Editing a minibinder against an SRPBCC domain protein

The binder covers a largely nonpolar surface, bordered by basic residues, where strands and loops meet a helical stretch of the target. That target is a ligand-binding SRPBCC domain-containing protein from the Terrabacteria group, and the sequence shown may be just one domain of it. Every structure and binding outcome here is computed, and none has been measured.

Target sequence: MMTVRRSSVFPASADEIFRRLQRLDTLQYIAAPLATFSPTGETPPDGELRWEAGKTFAFRLRLFGVIPLGDHVIRVLEFGDRPYAIFTRESNPSVPTWNHRIELSALDADRTRYTDDVEIGAGWKTPLIWLWAWFFYGHRQRKWIRILTRER

Starting binder, 89 residues: MSKKEIDELLERAVRAIMRLFKALGVFSEEVEEMIRHAAEALREFFEDDDDDDDDPDYYALMIVFFAAIVAFQLIEYYRKRREDDDEEE

A model of the two together, with the target as the first chain:
């Protein structure tokens, strides 16, 4: 098992980031174009995913928007804001173990240190997937900064 | 490294992948479309990451790495698809 840990300072409050984590369109935007996904079941009519501890979600995942990777399953173990605790166990046919923690640490009212901490297990493929994830989460955080800057 | 140089490396990677698929006997119009689509996604990714820090080895390594991932995943996708067709679902 290998861990990717990437951090950035976002120009937004932790509460705003936490609220945006519930938006399907936000999560799709920050992953594109490296990864695209859509719900396999009912699409939330208001665009709110309603992440909640104990729930499981499934998404049809494509690499670079074109290469199908199958269903990406997300089991939510923690999703709360007093204190901030966001942890999921995820998997898909290509990657059996993808344990993702998001850490939010307020620096002040308008800035937050955002961390993606991902534990990856895929047997012999683990180092390759780790390196891709390093680039992916860097990209994802830059996209976050872009949307947070553009809309405020 | 300039945007022109990045575009040239990306085009070389696309052509290398297409030559590989032709040599393997699995080239098709669908394969070409998927390769081109992935290249456009990579171009967008590099535009977001373009700091022009005069580190051309960094961009070259990233292009080679992502090209290898695209080739590997496309080969895997079409191998799985071929197995499914042979089994008649």
């Amino acid at each position: 098992m290998m861990t990717v840990r990437r951090s950035s300072v976002f120009p937004a409050s932790a509460d705003e980031i936490f609220r945006r984590l519930q938006r399907l369109d936000t999560l799709q935007y920050i992953a594109a174009p490296l990864a695209t996904f859509s719900p396999t079941g009912e699409t939330p009519p208001d665009g709110e995913l309603r992440w909640e501890a104990g729930k499981t979600f499934a998404f049809r995942l494509r690499l670079f928007g074109v290469i199908p990777l199958g269903d990406h399953v997300i089991r939510v173990l923690e999703f709360g804001d007093r204190p901030y605790a966001i942890f999921t166990r995820e998997s898909n046919p290509s990657v059996p173990t993808w344990n993702h923690r998001i850490e939010l640490s307020a620096l002040d009212a308008d800035r937050t240190r955002y961390t993606d901490d991902v534990e990856i297990g895929a047997g012999w493929k683990t180092p390759l997937i780790w390196l891709w994830a390093w680039f992916f989460y860097g990209h994802r955080q830059r996209k976050w900064i872009r949307i947070l800057t553009r809309e405020r | 490294m300039s945007k022109k140089e990045i575009d040239e490396l990306l085009e070389r990677a696309v052509r290398a992948i297409m030559r590989l698929f032709k040599a393997l006997g699995v080239f098709s119009e669908e394969v070409e479309e998927m390769i081109r689509h992935a290249a456009e996604a990579l171009r967008e990714f590099f535009e977001d990451d373009d700091d022009d820090d005069d580190d051309p080895d960094y961009y070259a390594l990233m292009i080679v790495f992502f090209a290898a991932i695209v080739a590997f995943q496309l080969i895997e996708y079409y191998r799985k698809r071929r197995e499914d067709d042979d089994e008649e679902e």

The binder meets the target with its second and third helices. All edits are to the binder, and each mutant is made from and compared with the running best, initially the starting design.

1. What does M34I+F66V do, with one edit in each of these helices? Prediction: The mutant binds far more weakly and is dropped. The binder's Met34 rests on target Val66, and its Phe66 on target Trp132 and Phe135. The mutant has no reliable pose to inspect. Both replacements are β-branched and shorter, so they may fail to reach those partners, but their effects cannot be separated.

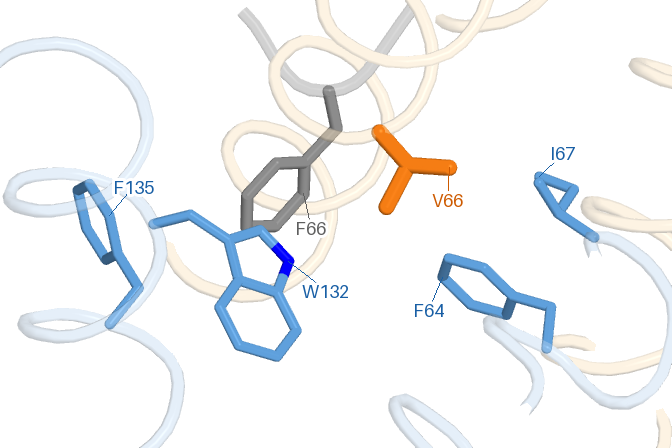
F66V near target Phe64, Ile67, Trp132 and Phe135, with the old side chain gray, the new one orange and target residues blue. These views use one predicted model apiece and draw its polar contacts as dashes; only those that persist from model to model count as bonds in the text.

2. How does V70A, in helix 3, fare? Prediction: It greatly impairs binding and is discarded. The binder's Val70 lies against target Phe64, whereas the alanine mutant cannot be placed with confidence. Since only two methyl groups are removed, nonpolar bulk here appears important.

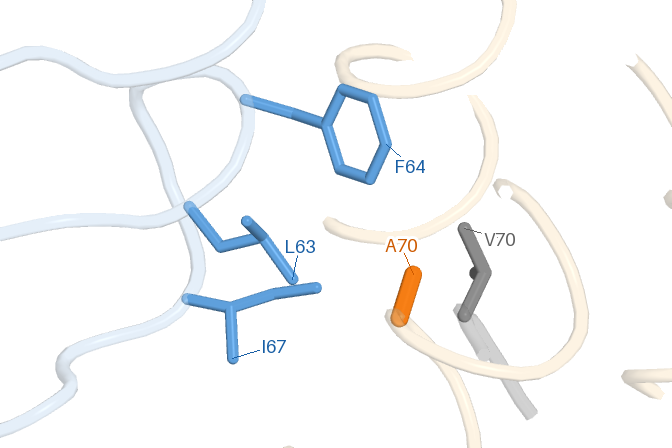
V70A beside target Leu63, Phe64 and Ile67.

3. What follows from D48N+M62L, in helices 2 and 3? Prediction: Binding weakens, and the running best stands. The binder's Asp48 forms a salt bridge with target Arg146, while Met62 touches target Phe135. Asparagine removes the charge and leucine branches a flexible chain. Either could matter, and the mutant's pose is too uncertain to say which.

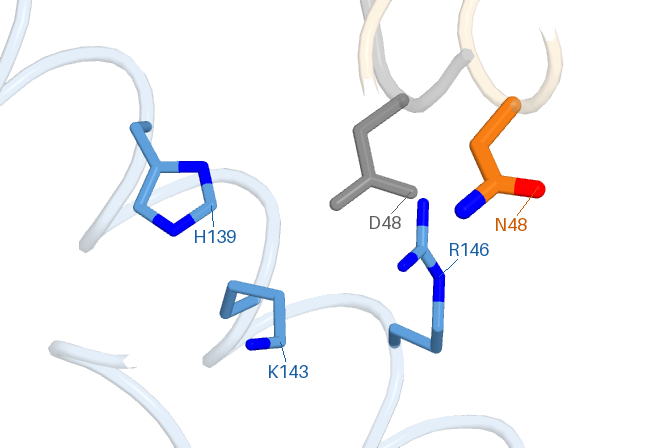
D48N, laid onto the earlier design's pose, near target His139, Lys143 and Arg146.

4. What about M34F+D48S, both in helix 2? Prediction: This mutant is inferior by the score and is set aside. Phenylalanine puts a rigid ring where methionine meets target Val66, and serine cannot form a salt bridge with target Arg146. With no dependable pose, crowding and lost charge are only possible explanations.

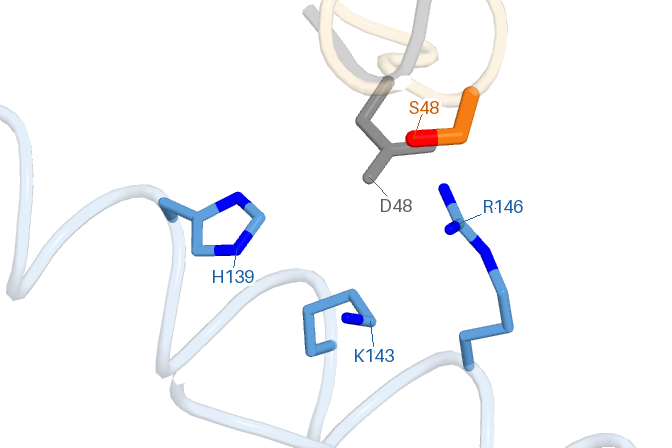
D48S, laid onto the earlier design's pose, near target His139, Lys143 and Arg146.

5. How does F45H+D49T, also in helix 2, compare? Prediction: It binds more weakly and is not kept. The binder's Phe45 nestles against target Leu34 and His139, and Asp49 pairs with target Arg142. A more polar ring and a missing charge could each cost something, though the model settles on no clear arrangement.

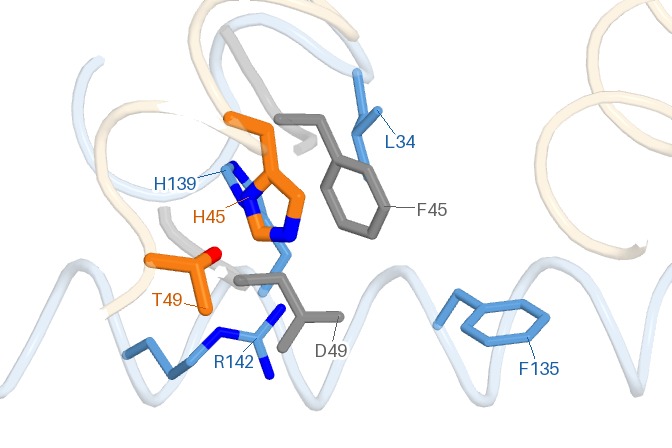
F45H+D49T, laid onto the earlier design's pose, with target Leu34, Phe135, His139 and Arg142.

6. What is the effect of D48E+Y58F, in helices 2 and 3? Prediction: Binding is about unchanged, so the starting design remains the running best. The longer Glu48 keeps the salt bridge to target Arg146 and adds one to target Lys143. Phe58 touches target Phe135 as tyrosine did. The extra charge pair brings no evident net gain, perhaps because exposed salt bridges compete with water.

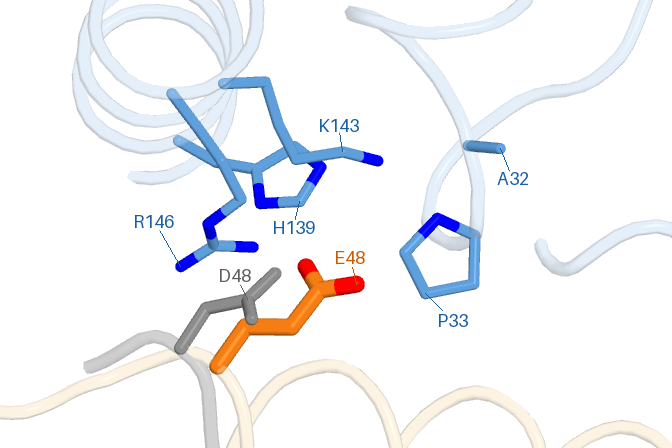
D48E with target Ala32, Pro33, His139, Lys143 and Arg146.

7. Where does L42Q+E44D, in helix 2, leave the design? Prediction: Binding is greatly impaired, and the pair is dropped. The binder's Leu42 contacts target Phe64, and Glu44 leans on target Pro33. No trustworthy pose emerges for the mutant. Glutamine may be too polar for the aromatic neighbor, or aspartate too short and too poor a helix former.

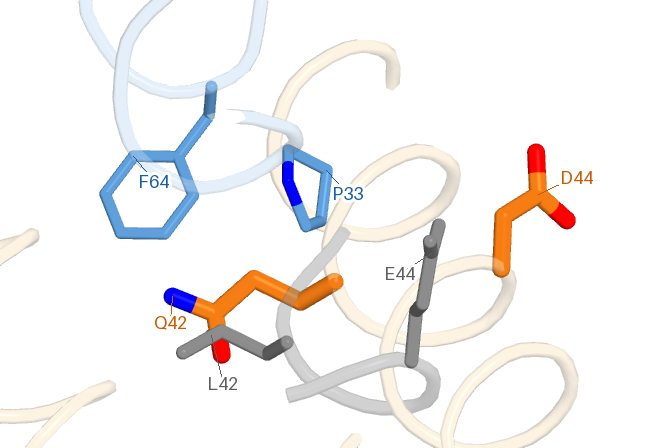
L42Q+E44D beside target Pro33 and Phe64.

8. What happens with D52T+F65L, in a loop and helix 3? Prediction: The mutant binds more tightly and becomes the running best. Binder position 52 makes no lasting target contact in either form. Leu65 keeps the phenylalanine's partners, target Leu131, Trp132 and Phe135, and adds target Leu128. The binder's Gln73 gains a hydrogen bond to target Ser94 while leaving target Ile67, and its Phe66 leaves target Phe135. A smaller side chain at 65 may let the helix settle better, although a contribution from D52T cannot be excluded.

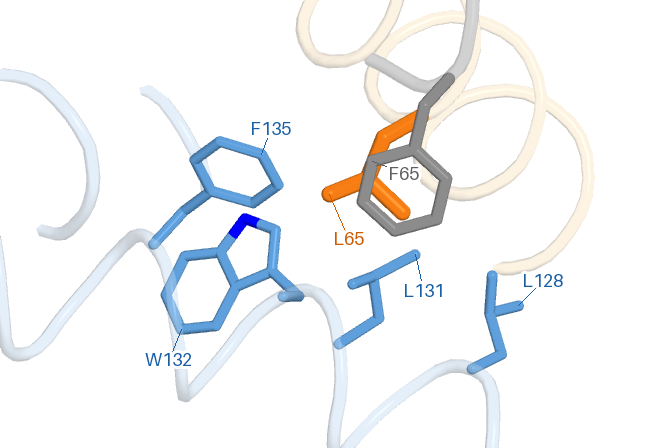
F65L among target Leu128, Leu131, Trp132 and Phe135.

9. What does Y77Q, in helix 3, do? Prediction: It weakens binding sharply and is discarded. The binder's Tyr77 lies on target Pro68, whereas glutamine hydrogen-bonds to that proline's backbone. The binder's Met34 also shifts from target Val66 to Ile67. Aromatic rings sit well on proline, and the new hydrogen bond apparently cannot replace that nonpolar contact.

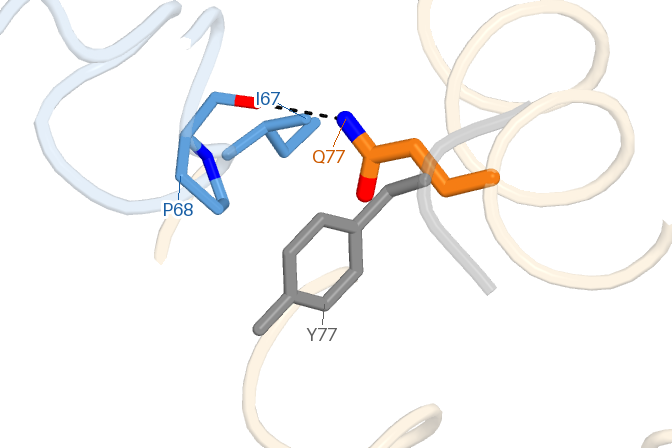
Y77Q beside target Ile67 and Pro68.

10. How does A41T+D50L, in helix 2 and the following loop, fare? Prediction: It is far inferior by the score, and the running best holds. Thr41 retains alanine's contacts with target Pro33 and Phe64 and adds a hydrogen bond to the Phe64 backbone, but the binder's Glu44 loses Pro33. Position 50 has no steady target contact before or after, while the binder's Asp49 gains a salt bridge to target Arg146. The contacts do not readily explain so large a loss.

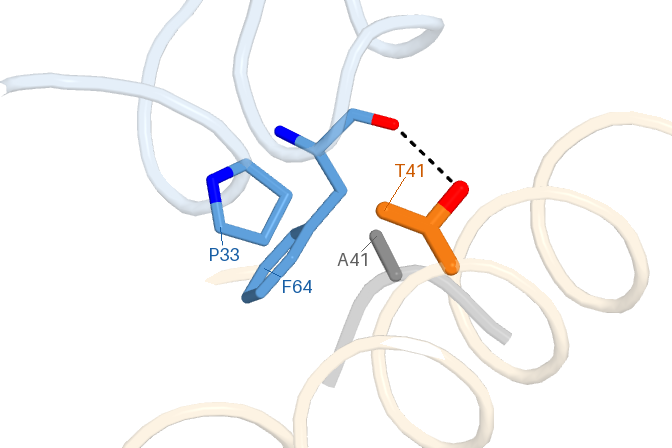
A41T beside target Pro33 and Phe64.

11. What comes of I69L, in helix 3? Prediction: Binding improves, and this mutant becomes the running best. Isoleucine touches target Leu63, Leu128 and Trp132, and leucine keeps only the latter two. The gain belongs to this edit, yet no added contact accounts for it. Leucine's shape or its stronger preference for helices may be responsible.

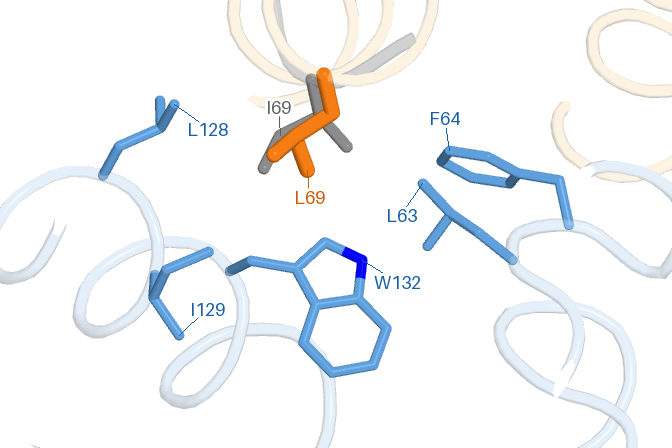
I69L among target Leu63, Phe64, Leu128, Ile129 and Trp132.

12. What about A41T+D48E, both in helix 2? Prediction: The mutant binds more weakly and is not carried forward. Ala41 now touches only target Phe64, and threonine adds target Pro33 and the hydrogen bond to the Phe64 backbone. Asp48 hydrogen-bonds to target Arg146 through a backbone group, while Glu48 only grazes that residue. The binder's Glu44 again loses Pro33, and its Leu65 loses target Leu128. Both mutants containing Thr41 fall behind, suggesting limited room there, though neither tests it alone.

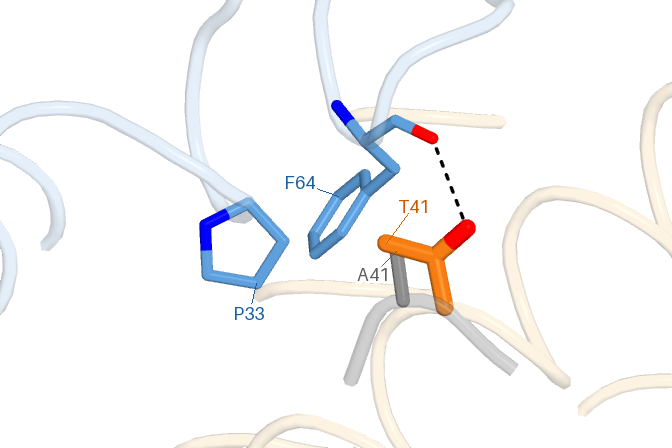
A41T next to target Pro33 and Phe64.

13. How does D49G+Y77L, in helices 2 and 3, compare? Prediction: It impairs binding and is set aside. Gly49 gives up the salt bridge with target Arg142, and glycine tends to loosen helices. Leu77 still rests on target Pro68, though the binder's Gln73 loses target Leu63. The lost charge pair is a plausible cause, but so is the missing aromatic ring.

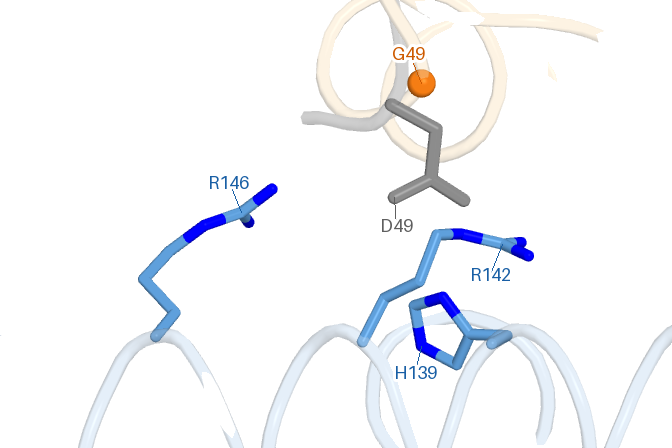
D49G near target His139, Arg142 and Arg146.

14. What is the effect of D49E+L65V, in helices 2 and 3? Prediction: Binding strengthens, making this the running best. Glu49 preserves the salt bridge with target Arg142. Val65 keeps target Leu128, Leu131 and Trp132 but lets go of Phe135. Elsewhere, the binder's Asp48 reaches target His139 and its Met62 reaches target Phe64. A smaller residue at 65 may allow closer seating, or glutamate may suit the helix better, and the credit cannot be divided.

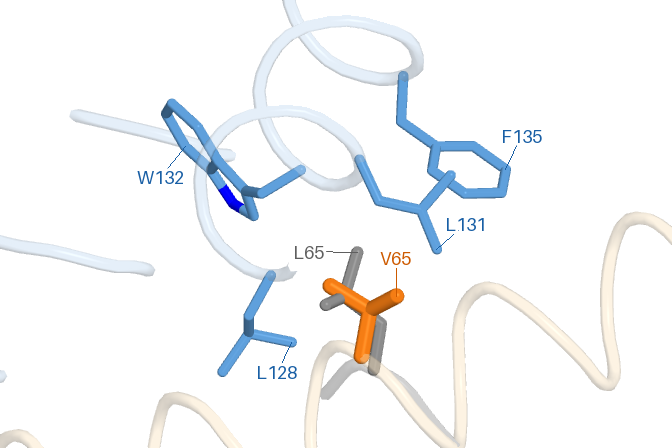
L65V among target Leu128, Leu131, Trp132 and Phe135.

15. What does A41P+V70F do, in helices 2 and 3? Prediction: The mutant binds much more weakly and is dropped. Ala41 contacts target Pro33 and Phe64, whereas Pro41 only brushes Pro33. Phe70 adds target Val66 to valine's partners, Phe64 and Ile67. The binder's Ala38, Glu44 and Phe45 lose target Phe64, Pro33 and Leu34, respectively. These losses along helix 2 suggest distortion by proline, although the bulky Phe70 could also displace the binder.

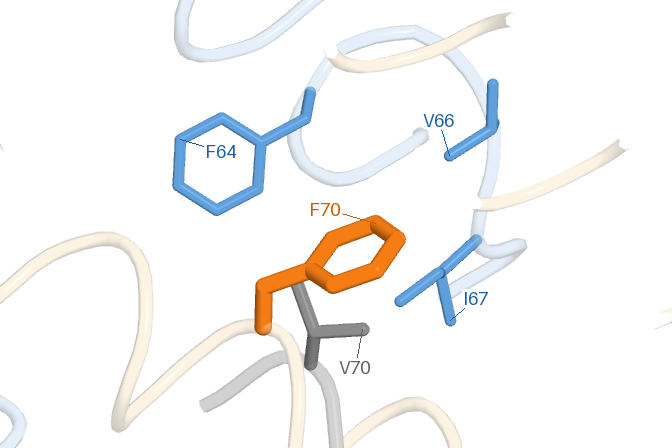
V70F beside target Phe64, Val66 and Ile67.

The best design overall is mutant 14, which carries D49E+D52T+F65V+I69L relative to the start. It is predicted to bind far more tightly than the starting design, with a confidently modelled interface.

Final binder: MSKKEIDELLERAVRAIMRLFKALGVFSEEVEEMIRHAAEALREFFEDEDDTDDDPDYYALMIVVFAALVAFQLIEYYRKRREDDDEEE

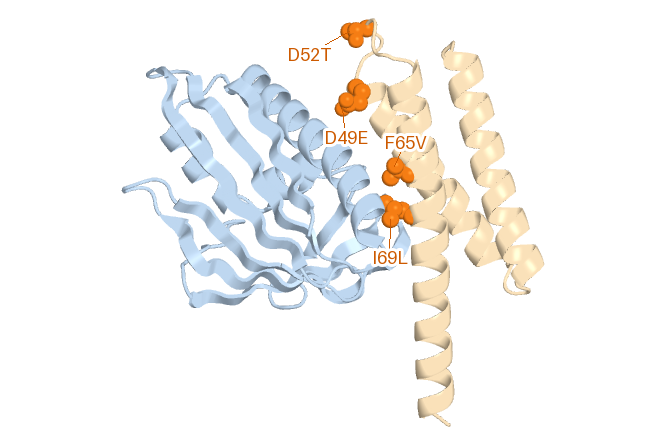
The final complex, with the target pale blue, the binder pale orange and side chains that differ from the start as orange spheres.

The predictions favor a binder that covers this target's nonpolar surface with closely fitted side chains. Against target Leu128, Leu131 and Trp132, they favor a modest aliphatic residue at binder position 65, with leucine alongside at 69. Around target Phe64, they favor valine at 70 and probably a small alanine at 41. Target Pro68 is best served, among the residues tried, by tyrosine at 77. The best design also keeps Met34 on target Val66, Phe45 on target Leu34 and His139, and Met62 on target Phe135, though none was tested alone.

At the basic edge, the predictions favor acidic residues at binder positions 48 and 49, facing target Arg146 and Arg142. They argue against shrinking Val70 or putting glutamine at 77 and, less certainly because the edits came in pairs, against removing those acids, making Leu42 or Phe45 more polar, or placing threonine or proline at 41. Extra hydrogen bonds and salt bridges do not by themselves ensure tighter predicted binding.